A lone tryptophan ends the target chain, just beyond a run of largely hydrophobic strands flanked by helices. The target is a segment of the NB-ARC domain of the probable disease resistance protein At5g66900 from Arabidopsis thaliana, and its partner is a 79-residue minibinder. Every structure and binding outcome here is computed, and none is measured.

Target sequence: PVFRDLCSVPKLDKVIVGLDWPLGELKKRLLDDSVVTLVVSAPPGCGKTTLVSRLCDDPDIKGKFKHIFFNVVSNTPNFRVIVQNLLQHNGYNALTFENDSQAEVGLRKLLEELKENGPILLVLDDVW

Starting binder: QPRNEAVSFGDPTADAYEAVEMLAVDEGDEELLVRILVLLSSRRRRSAAERRRLRRQLRIARRLIRVFVRTMRRPRRRQ

Computed backbone of the complex, before any changes:
């Protein structure tokens, strides 16, 4: 299978103002090896997704995190579909899972292959 | 030693916030990450229907985090 550096990241909106400072702060924290979780919050429409997309495309971030998984839970109907999308973005053929346990096994097998490449960044967007 | 960080921007007086959570899963603590998700989900009042939908979403997110963290966890060095 072909492994990709990035899972699909939404296309950026061109009209975003005032993002330089938040981007710098987020990048500094993500590159800090002691940081395990970084929460970005903002009112709707403030460019949060644009910031995340820019971070995921940043060369220093991509240098640290060999694989970045972007996931939008609120738009996805169930666990199996989320896993199917993650696998497809990493070069596997479209898979159909009979149940959540089968999907979990598939994801675990992918991750076992990828973990030798380096750190992984998981992005959970729109869960709340 | 591991730290959880938060950055907020935009109007600080806004009544509602949306969040993105970024997890460096090599060093993640599954239980801590789940607690963070629960805290974020309780930031505003919700109807009964919204609470049911949120519970489903949290179960999905929790399962993803569990698979990622448990699979990516590196054996501790014993030196």
């Amino acid at each position: 299978p072909v492994f990709r550096d990035l899972c699909s990241v939404p296309k950026l909106d061109k009209v975003i103002v005032g993002l330089d400072w938040p981007l710098g702060e987020l990048k500094k924290r993500l590159l800090d090896d002691s940081v395990v979780t970084l929460v970005v919050s903002a009112p709707p429409g403030c460019g949060k997704t644009t910031l995340v997309s820019r971070l995921c495309d940043d060369p220093d971030i991509k240098g640290k995190f060999k694989h970045i998984f972007f996931n939008v839970v609120s738009n996805t109907p169930n666990f199996r579909v989320i896993v199917q999308n993650l696998l497809q973005h990493n070069g596997y053929n479209a898979l159909t899972f009979e149940n959540d346990s089968q999907a979990e096994v598939g994801l675990r097998k992918l991750l076992e292959e990828l973990k030798e490449n380096g750190p992984i960044l998981l992005v959970l967007d729109d869960v709340w | 030693q591991p730290r959880n960080e938060a950055v907020s921007f935009g109007d600080p007086t806004a009544d509602a916030y949306e969040a993105v959570e970024m997890l460096a899963v090599d060093e993640g603590d599954e239980e801590l990450l789940v607690r963070i998700l629960v805290l974020l989900s309780s930031r505003r009042r919700r109807s009964a229907a919204e609470r049911r939908r949120l519970r489903r979403q949290l179960r999905i997110a929790r399962r993803l985090i569990r698979v990622f963290v448990r699979t990516m966890r590196r054996p501790r060095r014993r030196q």

In the starting model, the binder's first strand pairs with target Thr37 to Ser41. Binder residues 18 to 25 make further backbone hydrogen bonds, and its second helix lays Leu64 and Phe68 on a hydrophobic target surface that includes Phe79, Leu86 and Leu107. Each variant is made from the best design so far, called the parent sequence, and compared with it.

## Variant 1: positions 2, 18, 23 and 69

Introducing Pro2→Arg/Glu18→Asp/Leu23→Phe/Val69→Ala into the binder decreases its predicted affinity. In the first helix, the shorter Asp18 loses glutamate's salt bridge to target Lys48 and its contact with Pro44, while Phe23 adds target Leu124. Arg2 still meets target Val36, and position 69 has no steady partner. The lost salt bridge may contribute, but the four effects cannot be separated. None of the changes is kept.

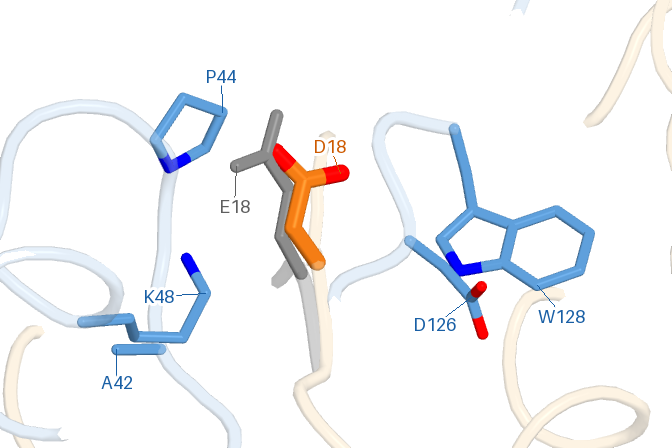
Glu18→Asp, with the old side chain gray, the new one orange, and target Ala42, Pro44, Lys48, Asp126 and Trp128 blue. Throughout, dashed lines are the polar contacts of just the one model drawn; the description keeps to bonds found in a majority of the models.

## Variant 2: positions 17, 60, 64 and 68

For Tyr17→Phe/Ile60→Val/Leu64→Ala/Phe68→Val, computed affinity is sharply down. The binder cannot be placed reliably, so only the old contacts offer clues. Tyr17 lies against target Ser41 to Pro43, while the three second-helix residues cover a patch including target Val73, Phe79, Ile82 and Leu107. Shrinking all three plausibly leaves that patch poorly filled, though no single change is isolated. The parent sequence stands.

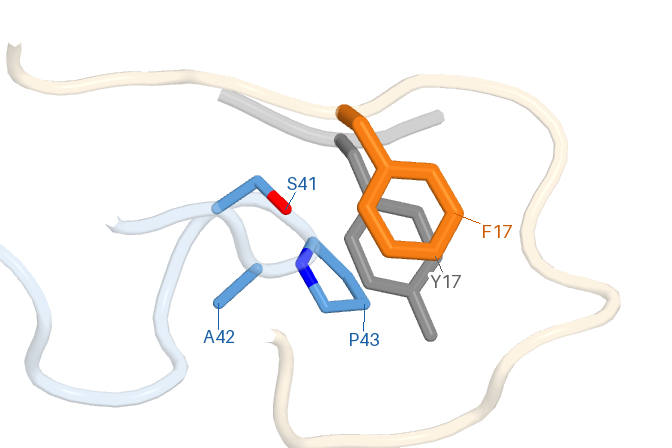
Tyr17→Phe beside target Ser41, Ala42 and Pro43.

## Variant 3: position 5

Glu5→Gln, in the binder's first strand, has a neutral influence on predicted binding. A hydrogen bond replaces the salt bridge to target Arg29, and backbone pairing with target Thr37 and Val39 survives. The negative charge therefore seems dispensable. The change is not retained.

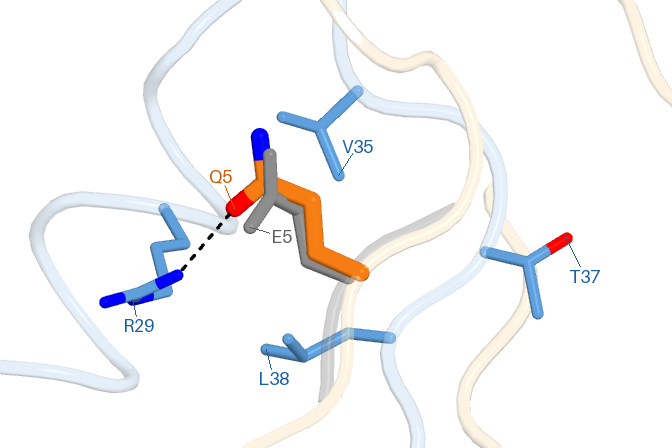
Glu5→Gln with target Arg29, Val35, Thr37 and Leu38.

## Variant 4: position 25

The Val25→Ile variant's modelled binding parallels that of the parent sequence. This loop residue keeps its backbone bond to target Ile120 and its contact with Leu122, but no longer packs against Ile120. The extra carbon appears to buy nothing, and valine stays.

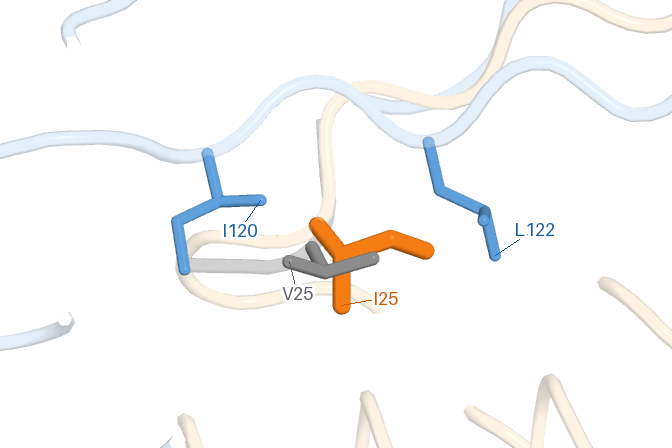
Val25→Ile near target Ile120 and Leu122.

## Variant 5: position 64

With Leu64→Tyr, predicted binding deteriorates greatly. Leucine projects from the second helix onto target Phe79 and Ile82, whereas the tyrosine variant yields no trustworthy complex. A bulky ring with a polar hydroxyl probably fits this hydrophobic spot badly. The earlier loss with alanine, although mixed with other changes, is also consistent with a need for leucine's size. Leucine remains.

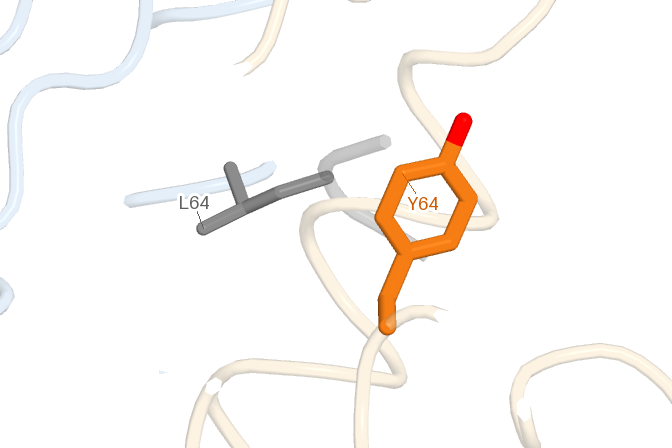
Leu64→Tyr, with the old binder superimposed on the new pose.

## Variant 6: position 18

Introducing Glu18→Met leaves predicted affinity about the same. In place of the salt bridge, methionine makes a hydrogen bond to target Lys48 involving the backbone, and its flexible side chain lies along target Pro44, Asp126 and Trp128. New packing may offset the lost charge pair, a compensation that aspartate lacks. The change is set aside.

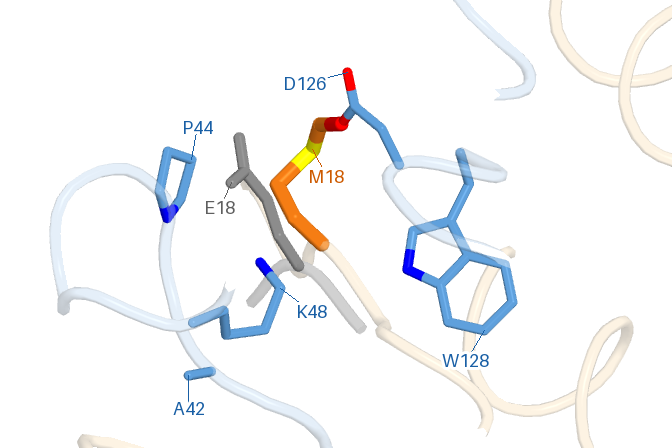
Glu18→Met among target Ala42, Pro44, Lys48, Asp126 and Trp128.

## Variant 7: position 41

For Ser41→Met, computed affinity is essentially flat. Serine, in the second strand, only grazes target Trp128, while methionine rests against it. Elsewhere, binder Arg66 loses its salt bridge to target Glu104, so gains and losses may cancel. The parent sequence is unchanged.

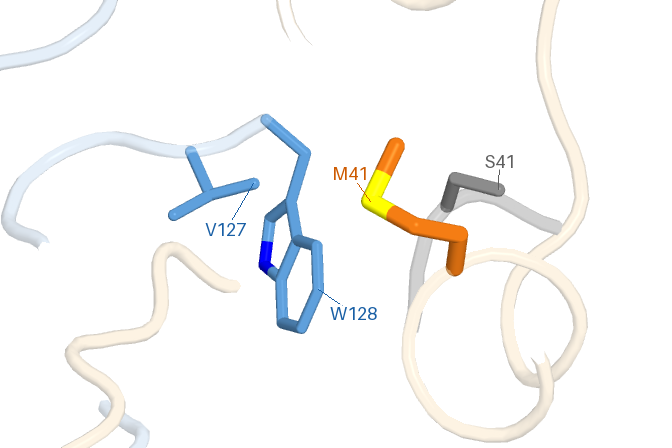
Ser41→Met beside target Val127 and Trp128.

## Variant 8: position 22

Met22→Leu, in the first helix, neither favors nor disfavors predicted binding. Both side chains touch target Leu30 and Val123, but leucine trades target Val52 and Leu55 for Leu121. This nonpolar surface apparently accepts either shape, and methionine is kept.

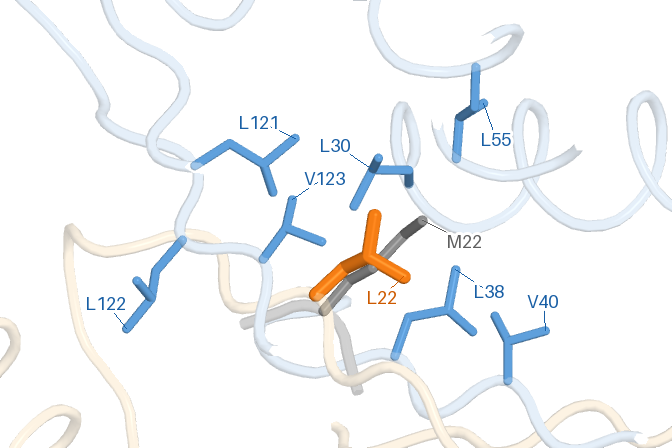
Met22→Leu among target Leu30, Leu38, Leu55, Leu121 and Val123.

## Variant 9: position 43

The Arg43→Pro variant far outperforms the parent sequence in predicted binding. Arginine, in the loop after the second strand, has no stable partner, whereas proline sits against target Pro44. The whole binder also shifts: its Val20 reaches target Val39, and its Val25 and Leu32 meet target Val36.

One small contact seems insufficient for so large a gain. Proline restricts backbone rotation and may hold the loop in a shape that suits the new pose. This variant becomes the parent sequence.

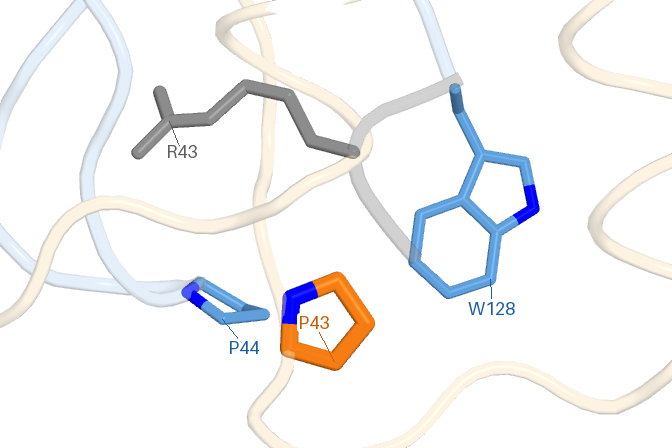
Arg43→Pro near target Pro44 and Trp128, with the old binder superimposed on the new pose.

## Variant 10: position 53

With Arg53→Phe, modelled binding deteriorates severely. This second-helix position keeps its contact with target Trp128 and adds Ser74, so local packing does not explain the loss. The pose moves, however, and binder Val20 and Val25 lose their recently acquired contacts. The aromatic ring may encourage a poorer overall placement. Arginine stays.

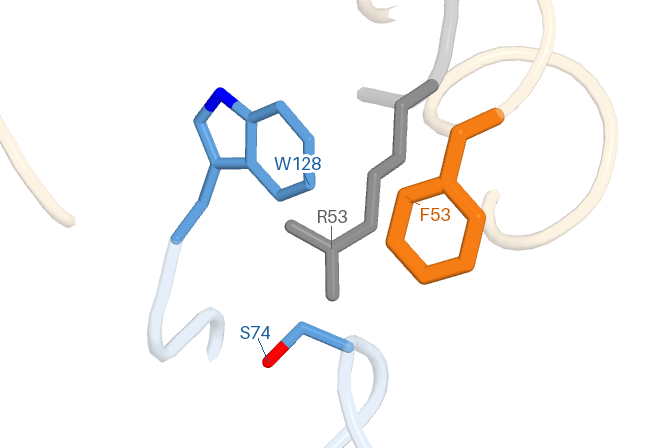
Arg53→Phe with target Ser74 and Trp128.

## Variant 11: position 41

Introducing Ser41→Val increases predicted affinity. In the current pose, serine already shares a backbone hydrogen bond with target Val127. Valine preserves it and adds packing against target Pro44, Lys48 and Trp128. Its β-branched side chain suits a strand and probably fills this space better. The neutral methionine result comes from the earlier pose, so the two are not directly comparable. Valine is carried forward.

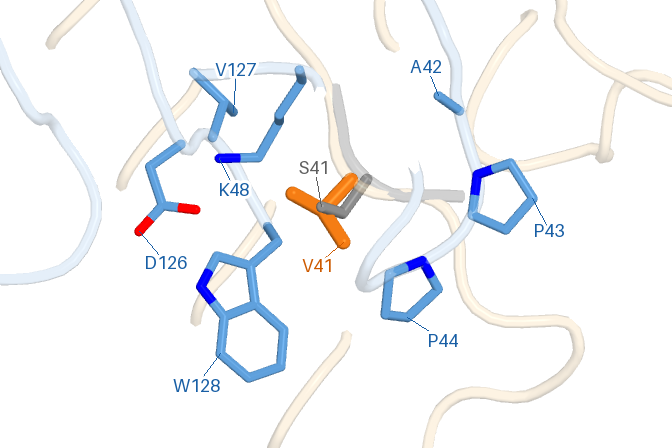
Ser41→Val among target Pro44, Lys48, Val127 and Trp128.

## Variant 12: position 67

For Val67→Asn, computed affinity stays roughly level. Asparagine retains this second-helix position's contacts with target Glu104 and Leu107, hydrogen bonds to Glu104 and reaches Arg108. With both charged and nonpolar neighbors, the site seems to tolerate either chemistry. The change is not adopted.

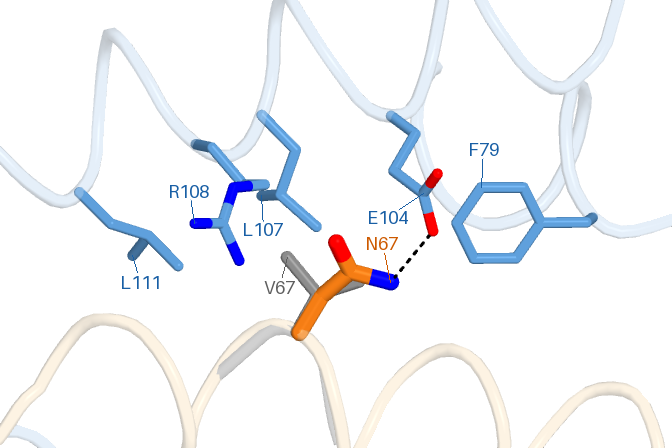
Val67→Asn near target Glu104, Leu107 and Arg108.

## Variant 13: positions 2, 6, 25 and 72

Pro2→Ser/Ala6→Met/Val25→Leu/Met72→Ile disfavors predicted binding. Loop positions 2 and 25 both lose their hold on target Val36. Met6, like alanine, only skims the neighboring target strand, and Ile72 keeps methionine's contacts with target Leu111, Lys115 and Ile120. Altered packing around Val36 is a possible cause, though it is not tested separately. All four changes are dropped.

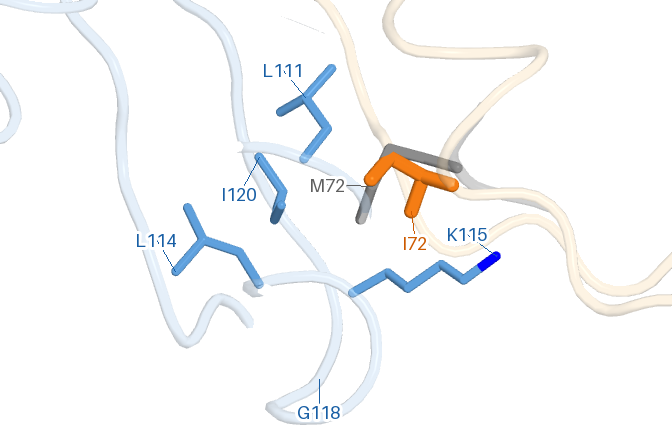
Met72→Ile beside target Leu111, Lys115 and Ile120.

## Variant 14: positions 9, 57, 63 and 73

The Phe9→Leu/Gln57→Trp/Arg63→Leu/Arg73→Trp variant underperforms the parent sequence in modelled binding. In the second helix, Leu63 forfeits salt bridges to target Asp100 and Glu104, while Trp57 exchanges hydrogen bonds to the backbone of target Ser74 and Trp128 for wider packing. In the loops, Leu9 still touches target Pro22 and Ala42, and Trp73 keeps a backbone bond to target Lys115. The lost polar interactions may outweigh the added packing, but blame cannot be assigned. The parent sequence stands.

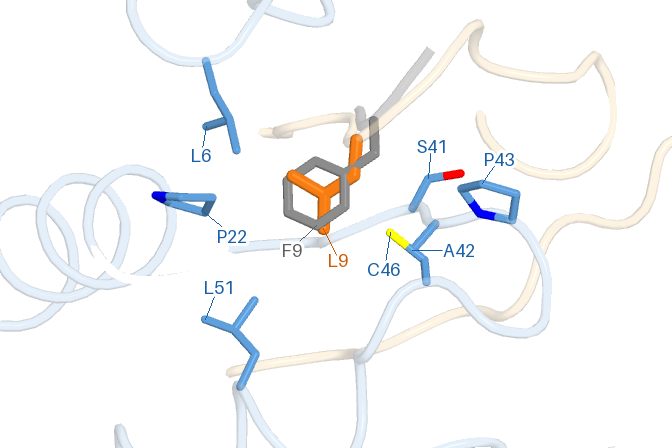
Phe9→Leu among target Leu6, Pro22, Ser41, Ala42 and Cys46.

## Variant 15: positions 12, 39, 40 and 71

With Pro12→Glu/Leu39→Asp/Leu40→Tyr/Thr71→Ile, predicted binding deteriorates slightly. In the second strand, Asp39 gives up hydrophobic contact with target Val40 and Val52. It gains a salt bridge to target Lys48 and a hydrogen bond to Thr49, but approaches the like charge of Asp125, so these effects may nearly balance. Binder Tyr40 adds target Val39, Ile71 keeps the same partners, and Glu12 has none. The set is not kept.

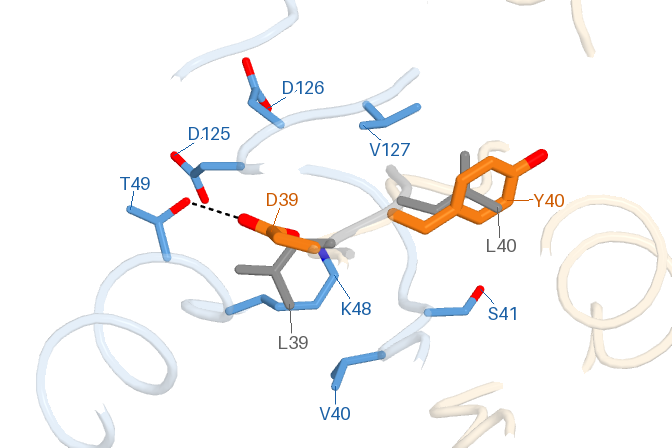
Leu39→Asp/Leu40→Tyr with target Val40, Ser41, Lys48, Thr49, Asp125 and Val127.

## Variant 16: position 4

Introducing Asn4→Ala slightly decreases predicted affinity. Asparagine, in the first strand, hydrogen bonds to target Thr37. Alanine's methyl group cannot do so and scarcely reaches that residue, which probably accounts for the small loss. Asparagine remains.

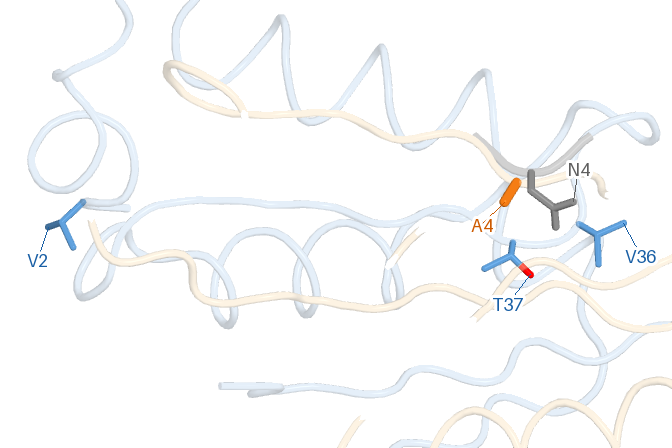
Asn4→Ala near target Val2, Val36 and Thr37.

## Variant 17: positions 5, 6, 11 and 32

For Glu5→Gln/Ala6→Leu/Asp11→Glu/Leu32→Ile, computed affinity is up. In the first strand, Leu6 settles against target Val39, which alanine only brushes, and Gln5 again replaces the salt bridge to target Arg29 with a hydrogen bond. In the loops, Ile32 maintains contact with target Val36, and Glu11 has no consistent partner. Leu6 is a plausible contributor, perhaps fitting better than methionine, but the gain belongs to the set. All four changes are carried forward.

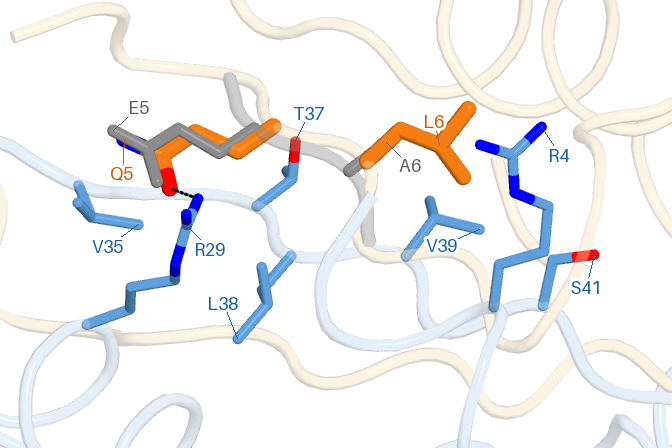
Glu5→Gln/Ala6→Leu with target Arg29, Val35, Thr37 and Val39.

## What the target wants

The best design combines Glu5→Gln/Ala6→Leu/Asp11→Glu/Leu32→Ile/Ser41→Val/Arg43→Pro. Its interface is confidently modelled, and its predicted binding is far better than that of the starting binder.

Final binder: QPRNQLVSFGEPTADAYEAVEMLAVDEGDEEILVRILVLLVSPRRRSAAERRRLRRQLRIARRLIRVFVRTMRRPRRRQ

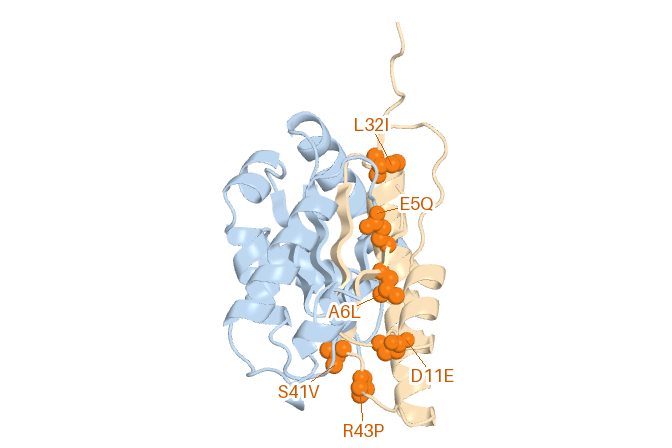
The whole final complex, with the target pale blue, the binder pale orange and side chains that differ from the start as orange spheres.

The predictions favor a binder that pairs with the target's strands and covers their hydrophobic side chains. In the first strand, this means a hydrogen-bonding Asn4 for target Thr37, glutamine or glutamate at position 5 for target Arg29, and nonpolar Leu6 and Val7, followed by Phe9 in the loop. Binder residues 35 to 42 run between target Val36 to Ala42 and Ile120 to Val127, taking over backbone pairing made by residues 18 to 25 in the starting model. Here the models prefer a hydrophobic stretch ending in Val41, with proline at position 43.

On the second helix, Leu64 and Phe68 cover the hydrophobic patch around target Phe79, Leu86 and Leu107. The favored designs flank them with polar residues: Arg53 against target Trp128, Gln57 bonded to the target backbone, and Arg63 paired with target Asp100 and Glu104. Position 67 accepts valine or asparagine.

The predictions argue most directly against tyrosine at binder position 64 and phenylalanine at 53. With less certainty, because the changes come in groups, they also discourage shrinking the helix's hydrophobic side chains, replacing its polar contacts with nonpolar ones, or placing an acid at position 39.